The problem this site poses is one of mixed chemistry. The patch lies on helices, where greasy side chains sit among acidic, basic and polar ones. A binder has to cover the greasy part with side chains of the right size, while giving the charged and polar neighbors something they can accept. Too much grease wastes the charges, and too much polarity leaves the greasy surface uncovered.

The target is a stress-response A/B barrel domain-containing protein from Bacteroidia, and the binder is a nanobody, a single antibody domain that reaches its target mostly through three loops, CDR1 to CDR3. Every structure here, and every verdict on binding, is computed; nothing has been measured at the bench.

Target sequence: MKNAPSDVLVHHVYFWLHEPDSPDAREQMQRALEELSTIETIRYAHLGVPAATESRDVVDHSYTYSLMLFFDSKEDQDSYQIDSQHLQFVEENQHLWERVIVYDSVKW

Starting nanobody: EVQLVESGGGLVQAGGSLRLSCVASGIDIEDEIMAWYRQPPGNERDWVATIYKDLTKYADSVKGRFTVSRDNAKNTLYLQMNSLEPEDTATYYCWDLYKGIWGQGTLVTVSS

Co-folded model of the target and the binder:
Amino acid sequence: MKNAPSDVLVHHVYFWLHEPDSPDAREQMQRALEELSTIETIRYAHLGVPAATESRDVVDHSYTYSLMLFFDSKEDQDSYQIDSQHLQFVEENQHLWERVIVYDSVKW
Amino acid sequence: EVQLVESGGGLVQAGGSLRLSCVASGIDIEDEIMAWYRQPPGNERDWVATIYKDLTKYADSVKGRFTVSRDNAKNTLYLQMNSLEPEDTATYYCWDLYKGIWGQGTLVTVSS
Repeated sequence: MKNAPSDVLVHHVYFWLHEPDSPDAREQMQRALEELSTIETIRYAHLGVPAATESRDVVDHSYTYSLMLFFDSKEDQDSYQIDSQHLQFVEENQHLWERVIVYDSVKW
Repeated sequence: EVQLVESGGGLVQAGGSLRLSCVASGIDIEDEIMAWYRQPPGNERDWVATIYKDLTKYADSVKGRFTVSRDNAKNTLYLQMNSLEPEDTATYYCWDLYKGIWGQGTLVTVSS
């Protein structure tokens, strides 16, 4: 039996870095994502990179980092959004990425 | 083509007040996460205040003295600054978080 976090809202973000092979850029981005994940309203976080799964037309391995955050409510996500640590994350690190995509979802 | 233009800065004596404005064009600010930052002379840019919907947050150094607000009909973000101190001297910027857009800034000088 597999136990996954069950939560009201999943905030899933994919980042494409300008220089995805730069060790300095990757080190900075990883530290920033780890610090971002400490915001108190986050129930659960998964910080990832593309998995080594088969290359199929429907699989997009082109992103550099995946950030998946679980919140108990939209209100908790809103609090995260205005948290000073979140603003600091964006202000200090937005120069690292060329593209960001966000998928927000709820349990059906 | 999104632009943010700050105004309202100037010279003010300690204890005084100013209201800064940030007029947005090319975007409706109603659903945006908007913030005020400031950069003191020779220093890094520091966060001041954030507004999103009805939610606001403030840096400890300005809490109780500054108020962020917006007028959606005028597409304008405001920062009301009261009880100003010389340490509040800085160039003030507004920022749209998701668009990554900064204004050009407005200078506030607080004299003792």

Residues are numbered sequentially along each chain, not by an antibody scheme. On the target, Ile82, Leu87 and Val90 form the greasy core of the site, with Lys74, Asp78, Ser79, Gln81, His86, Glu91 and Gln94 around it. In the starting model, CDR2 covers Ile82 and Asp78, while CDR3 covers Leu87 and Val90. Each mutant below is built on the best design so far, called the reference; at first, that is the starting nanobody.

## Gly100→Ile

The thing to know about Gly100→Ile, a swap in CDR3, is that it is predicted to weaken the interaction with the target. In the reference, the binder's Gly100 only grazes the target's Gln94. The mutant's model does not settle on a reliable placement, so Ile100 has no contacts to read. A plausible inference is that a bulky, greasy side chain suits this polar neighbor poorly. The reference stays as it is.

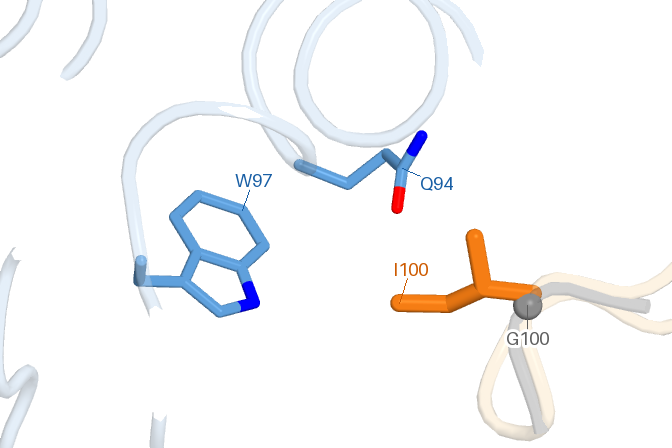
Gly100→Ile near target residues Gln94 and Trp97, with the old side chain in gray, the new one in orange and the target in blue. The close-ups each come from a single predicted structure, whose polar contacts are dashed; the discussion ignores those that don't recur across predictions.

## Lys57→Phe with Leu97→Met

The effect of Lys57→Phe in CDR2 and Leu97→Met in CDR3 on binding, judged against the reference, is predicted to be a large reduction. Lys57 lies against the target's Ile82 and forms a salt bridge with its Asp83; Leu97 covers His86, Leu87 and Val90. Phenylalanine cannot replace that charge, which may matter, but the swaps come together and the mutant's pose is uncertain, so neither can be blamed alone. Both are dropped.

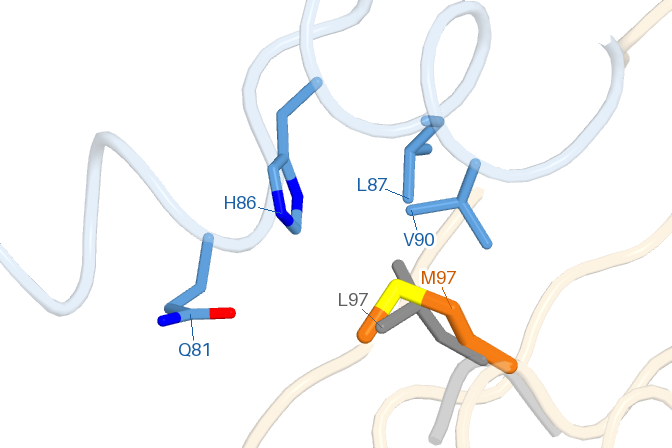
Leu97→Met, one of the two swaps, near target residues Gln81, His86, Leu87 and Val90.

## Leu55→Val

Following Leu55→Val in CDR2, the target is predicted to be bound much worse than by the reference. Leu55 nestles against the target's Asp78 and Ile82. Valine is also greasy but smaller, so it may fill the space less well. That remains an inference, because the model gives no dependable position for Val55. Leu55 is kept.

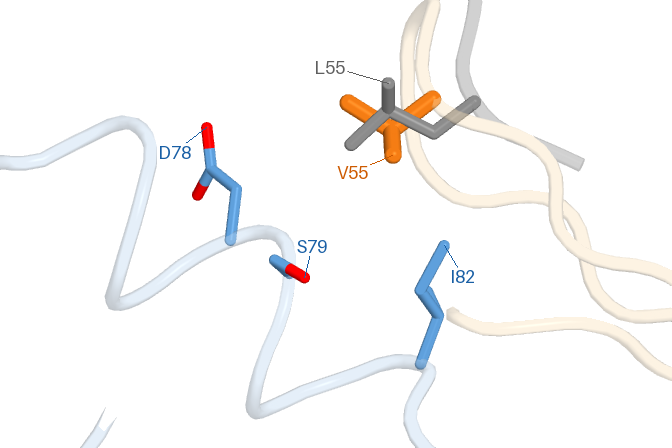
Leu55→Val near target residues Asp78, Ser79 and Ile82.

## Ile33→Tyr with Ala35→Val

What is modeled in this case is Ile33→Tyr together with Ala35→Val, both in CDR1, and the pair appears to impair binding to the target. Ile33 rests on the target's Gln81, while Ala35 makes only slight contact with Leu87. Both new side chains are larger, so crowding is possible, but the prediction offers no trustworthy pose to confirm it and cannot separate the two swaps. The reference is unchanged.

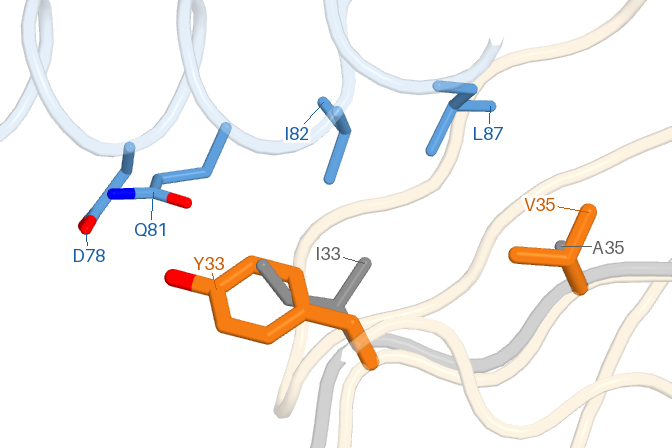
Ile33→Tyr and Ala35→Val near target residues Asp78, Gln81, Ile82 and Leu87.

## Tyr52→Ser with Gly100→Ala

The thing to know about Tyr52→Ser in CDR2 and Gly100→Ala in CDR3 is that together they are predicted to weaken the interaction with the target. Tyr52 covers the target's Asp78 and Ile82; Gly100 lightly meets Gln94. Serine is too small to cover what a tyrosine covers, which may contribute. Still, the two swaps are tested as a pair, and the mutant's interface is not confidently placed. Neither is carried forward.

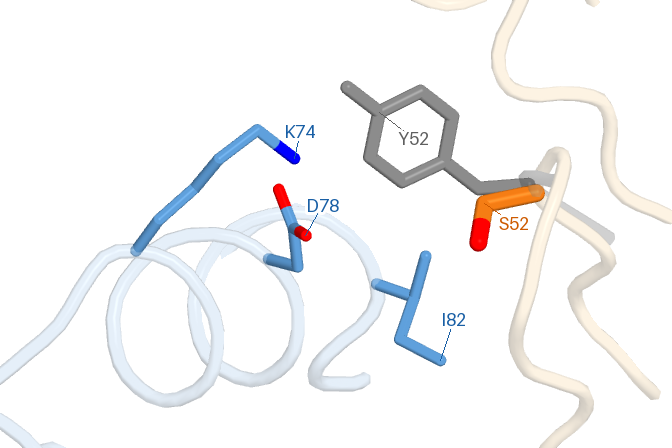
Tyr52→Ser, one of the two swaps, near target residues Lys74, Asp78 and Ile82.

## Lys57→Leu

The effect of Lys57→Leu on binding, judged against the reference, is predicted to be a reduction. This is the CDR2 lysine that touches the target's Ile82 and pairs with Asp83. Leucine could still offer grease to Ile82, but it has no charge for the aspartate, a likely reason for the loss. The new contacts cannot be checked, since the pose is unsettled. Lys57 remains in the reference.

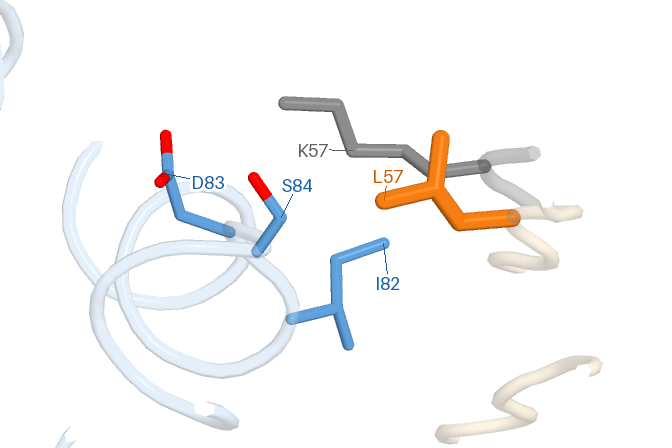
Lys57→Leu near target residues Ile82, Asp83 and Ser84.

## Thr50→Ala with Leu97→Met

Following Thr50→Ala in CDR2 and Leu97→Met in CDR3, the target is predicted to be bound much better than by the reference. Thr50 touches the target's Ile82 and Leu87; Ala50 keeps only Ile82. Met97 still covers His86, Leu87 and Val90, and its backbone gains a hydrogen bond to Gln94. Elsewhere, the binder's framework Arg45 forms a salt bridge with Glu91. These added polar contacts may explain the gain, though the credit cannot be divided between the swaps. Both are carried forward, and this mutant becomes the reference.

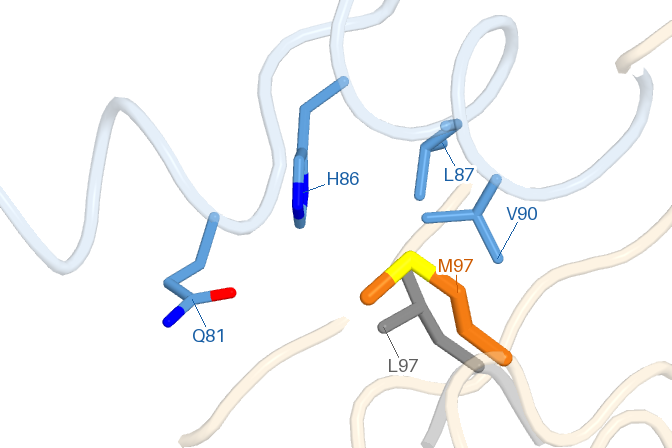
Leu97→Met, one of the two swaps, near target residues Gln81, His86, Leu87 and Val90.

## Tyr98→His

What is modeled in this case is Tyr98→His in CDR3, and it appears to leave binding to the target about unchanged. In the new reference, Tyr98 makes only passing contact with the target's Gln81 and Gln94. His98 makes no lasting contact, and the salt bridge from the binder's Arg45 to Glu91 disappears. With so little resting on Tyr98 here, a neutral result is unsurprising, although the lost salt bridge might have been expected to cost something. The swap is not adopted.

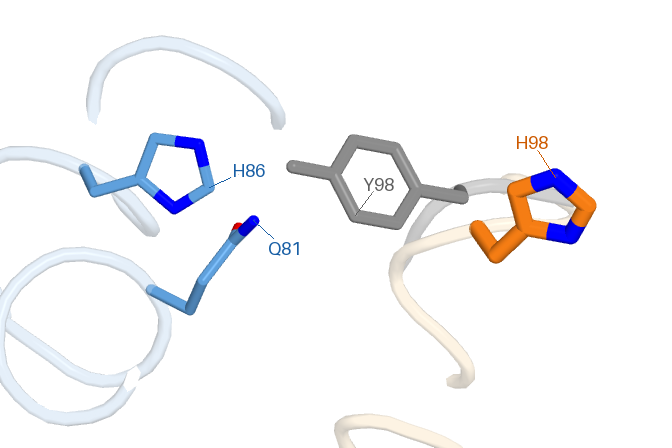
Tyr98→His near target residues Gln81 and His86.

## Lys57→Tyr

The thing to know about Lys57→Tyr, in CDR2, is that it is predicted to weaken the interaction with the target greatly. In the current reference, Lys57 lies on the target's Ile82, and Tyr57 does too. What changes is that the positive charge is gone and, at a distance, the binder's Arg45 loses its salt bridge with Glu91. The missing charge is the likelier culprit, given that the contact with Ile82 survives. Lys57 stays.

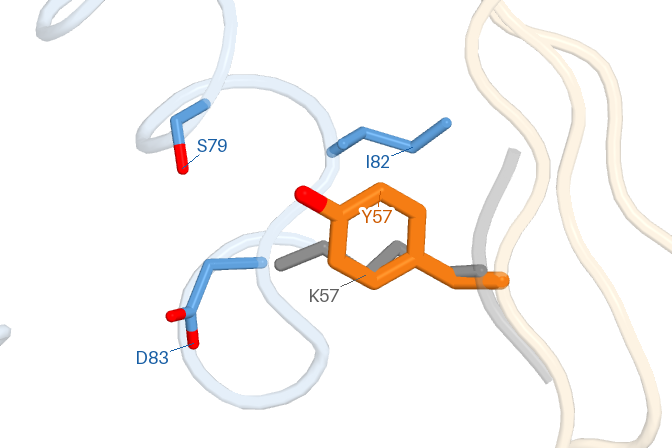
Lys57→Tyr near target residues Ser79, Ile82 and Asp83.

## Lys53→Asn

The effect of Lys53→Asn on binding, judged against the reference, is predicted to be neutral. This CDR2 lysine forms a salt bridge with the target's Asp78 but also sits close to Lys74, which carries the same charge. Asn53 merely brushes both. Perhaps the lost attraction and the relieved repulsion roughly cancel. The reference keeps its lysine.

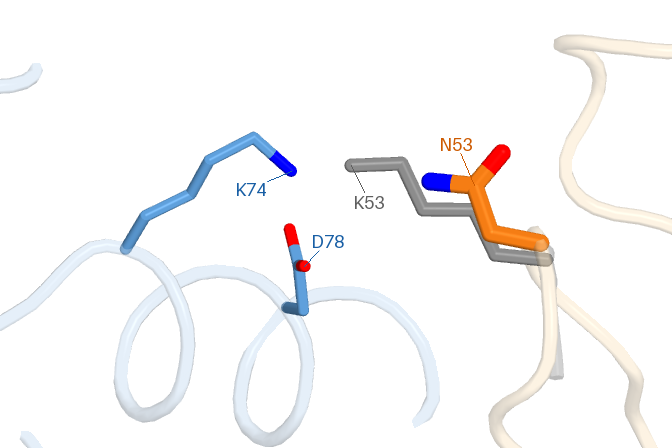
Lys53→Asn near target residues Lys74 and Asp78.

## Lys57→Arg

Following Lys57→Arg in CDR2, the target is predicted to be bound better than by the reference. Arg57 keeps both the positive charge and the contact with the target's Ile82. The model also loses the salt bridge between the binder's Arg45 and Glu91, so the listed contacts do not explain the improvement. They show only that the swap preserves the local chemistry. Arg57 is carried forward in the new reference.

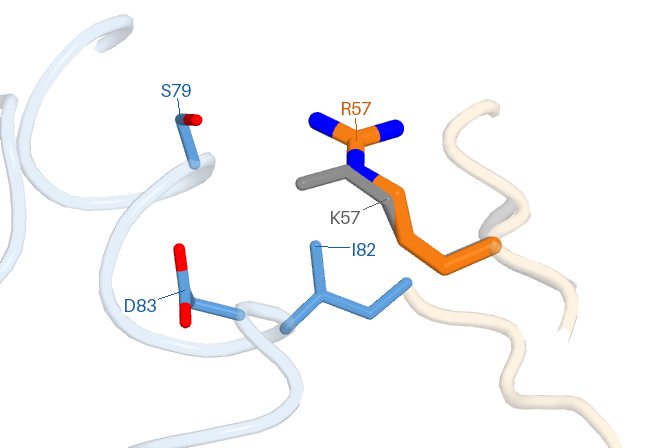
Lys57→Arg near target residues Ser79, Ile82 and Asp83.

## Thr56→Ser

What is modeled in this case is Thr56→Ser in CDR2, and it appears to leave binding to the target about unaffected. Thr56 lightly touches the target's Ile82, and Ser56 does the same. Both side chains are small and polar, and little depends on either, so a neutral outcome fits. The reference is unchanged.

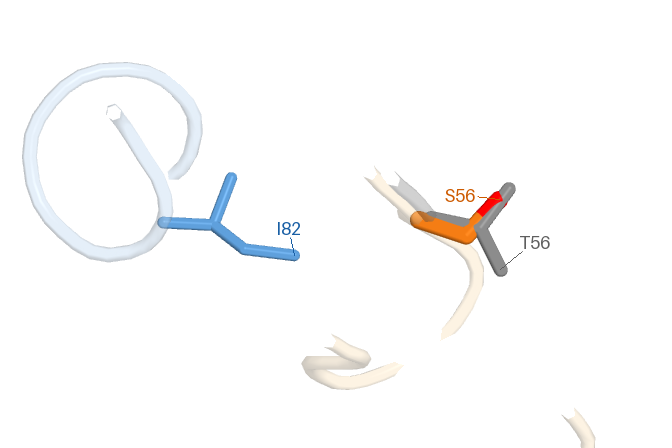
Thr56→Ser near target residue Ile82.

## Leu55→Met

The thing to know about Leu55→Met, in CDR2, is that it is predicted to leave the interaction with the target about as it was. Met55 covers the same two target residues as Leu55, Asp78 and Ile82. Methionine is greasy and close to leucine in size, unlike the smaller valine tried here earlier, which may be why it is tolerated. Leucine stays in the reference.

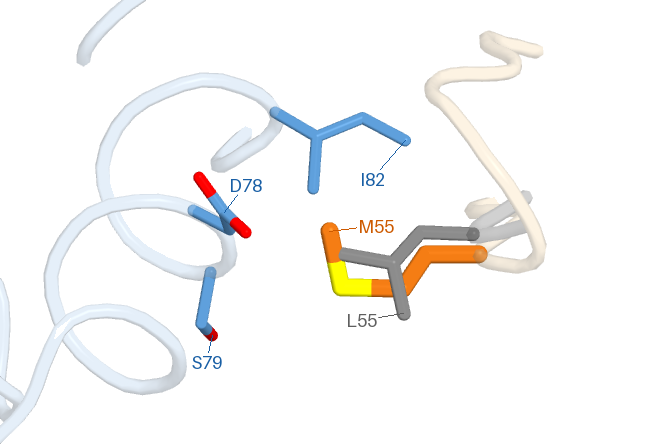
Leu55→Met near target residues Asp78, Ser79 and Ile82.

## Ile33→Val

The effect of Ile33→Val on binding, judged against the reference, is predicted to be an improvement. Val33, in CDR1, still rests on the target's Gln81, and the binder's Tyr98 now leans on that glutamine as well. The slightly smaller side chain may leave more room for this arrangement, though that is only an inference. Val33 is carried forward, and this mutant is the new reference.

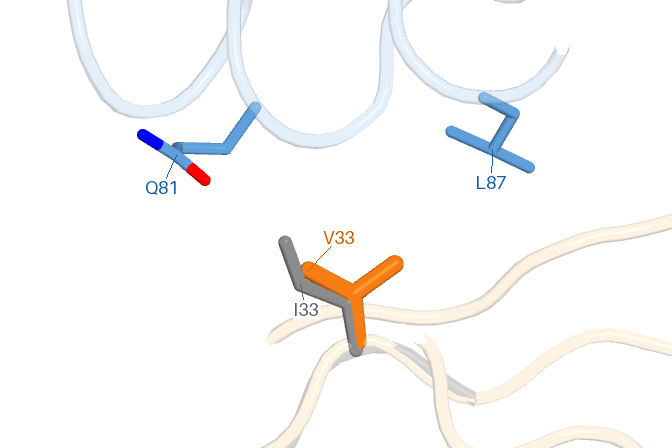
Ile33→Val near target residues Gln81 and Leu87.

## Trp95→Ile

Following Trp95→Ile in CDR3, the target is predicted to be bound much worse than by the reference. Trp95 spreads over the target's Leu87, Val90 and Glu91; Ile95 has no stable contact. The binder's Tyr98 gains hydrogen bonds to His86 and to the backbone of Gln81, and also packs against His86. Meanwhile, Val33 loses Gln81, Trp47 loses Ser84 and Met97 loses His86. Isoleucine is probably too small to replace the broad aromatic surface, and the new hydrogen bonds do not make up for it. Trp95 stays.

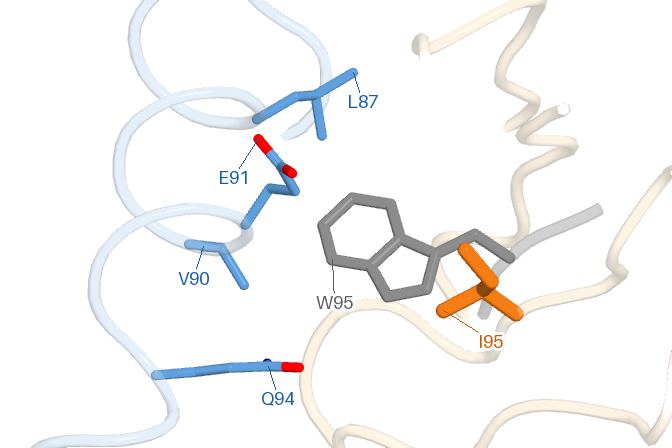
Trp95→Ile near target residues Leu87, Val90, Glu91 and Gln94.

## Tyr52→His

What is modeled in this case is Tyr52→His in CDR2, and it appears to impair binding to the target. Tyr52 reaches the target's Asp78, Gln81 and Ile82; His52 keeps Asp78 and Ile82 but loses Gln81. Histidine is aromatic too, but smaller and more polar, so reduced coverage is a reasonable explanation. The reference keeps Tyr52.

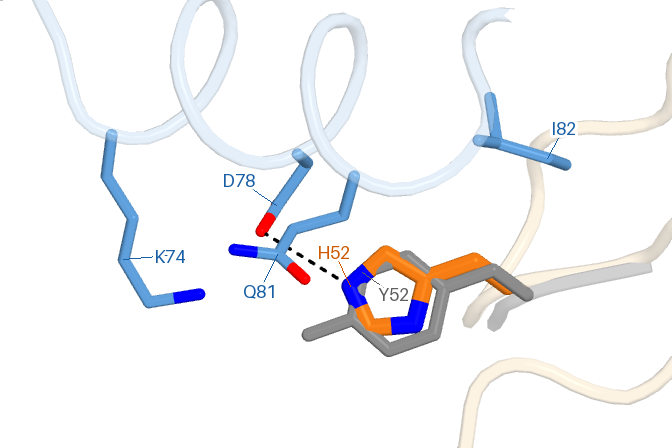
Tyr52→His near target residues Lys74, Asp78, Gln81 and Ile82.

## Leu55→Gly

The thing to know about Leu55→Gly, in CDR2, is that it is predicted to weaken the interaction with the target greatly. Leu55 covers Asp78 and Ile82 on the target, and glycine has no side chain with which to do so. The mutant's own pose is unreliable, but the loss of greasy bulk is a sensible inference. Leu55 remains.

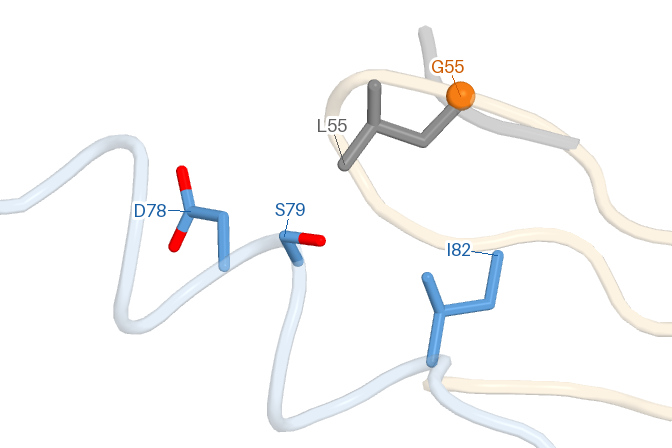
Leu55→Gly, laid onto the earlier design's pose, near target residues Asp78, Ser79 and Ile82.

## Arg57→Leu

The effect of Arg57→Leu on binding, judged against the reference, is predicted to be a large reduction. Arg57, in CDR2, hydrogen-bonds to the target's Ser79 and lies on Ile82. Leu57 keeps Ile82 and adds Ser84, but it cannot make the hydrogen bond and carries no charge. Extra greasy contact apparently does not compensate for that lost polarity. Arg57 is retained.

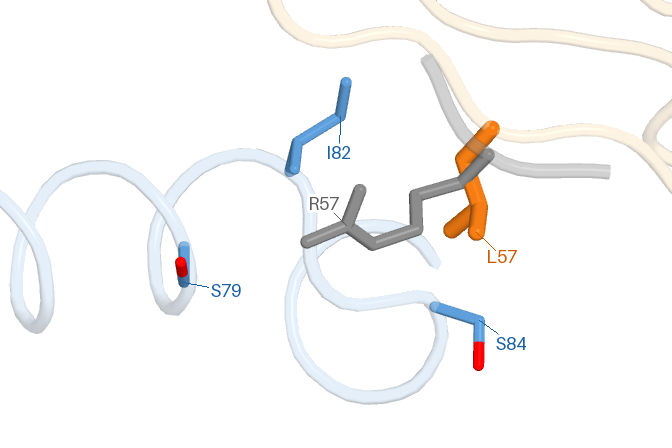
Arg57→Leu near target residues Ser79, Ile82 and Ser84.

## Ile51→Met

Following Ile51→Met in CDR2, the target is predicted to be bound about as well as by the reference. Ile51 has only slight contact with the target's Ile82, and so does Met51. One greasy side chain replaces another at the edge of the interface, so little changes. The swap is not adopted.

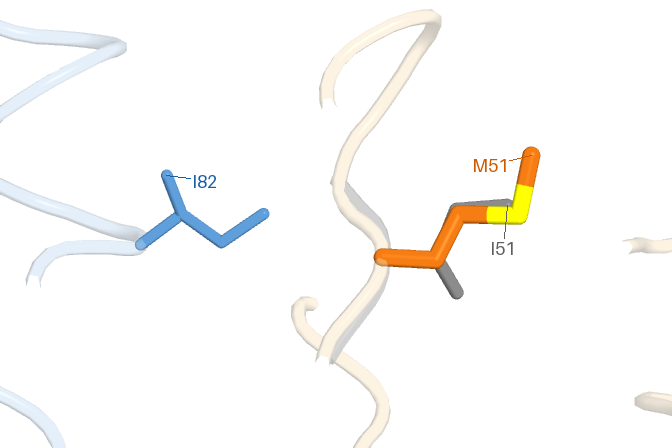
Ile51→Met near target residue Ile82.

## The final design

The best design is therefore the mutant reached with Ile33→Val, which also carries Thr50→Ala, Leu97→Met and Lys57→Arg. It is predicted to bind much better than the starting nanobody, through a confidently modeled interface.

Final nanobody: EVQLVESGGGLVQAGGSLRLSCVASGIDIEDEVMAWYRQPPGNERDWVAAIYKDLTRYADSVKGRFTVSRDNAKNTLYLQMNSLEPEDTATYYCWDMYKGIWGQGTLVTVSS

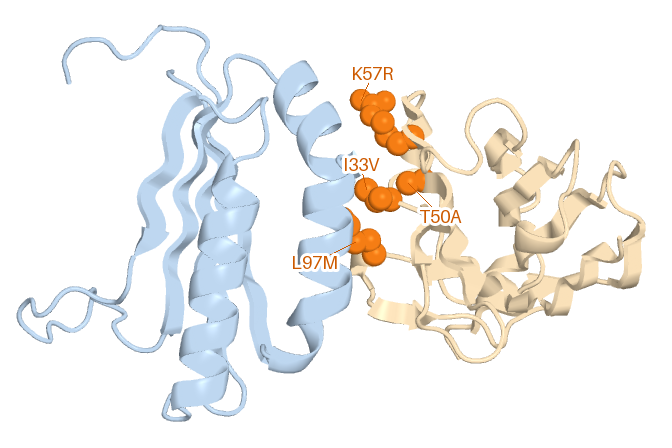
The whole final complex, with the target in pale blue, the binder in pale orange and the side chains that differ from the start as orange spheres.

## What this target wants from a binder

The predictions favor a CDR2 that combines grease with positive charge. Position 57 wants a basic side chain, with arginine preferred to lysine: leucine and tyrosine each fare worse alone, and phenylalanine does so alongside another swap. Position 55 wants a greasy side chain of leucine's or methionine's size over Ile82 and Asp78; valine and glycine are best avoided. Position 52 favors tyrosine over histidine, and probably over serine, though serine was tested only with a second swap.

In CDR3, position 95 favors tryptophan's broad aromatic surface over Leu87, Val90 and Glu91, and isoleucine is a poor substitute. Methionine at 97 and alanine at 50 do well together, but their separate contributions are unknown. Glycine at 100 looks worth keeping: isoleucine fares worse there, and alanine was tried only in a losing pair. In CDR1, position 33 favors valine over isoleucine, while tyrosine is doubtful, having been tried only with a neighboring change.

Positions 51, 53, 56 and 98 tolerate the single swaps tried, so they offer some freedom. The framework residues Tyr37, Trp47 and Trp102 also touch the target, but none was varied, so their importance remains open.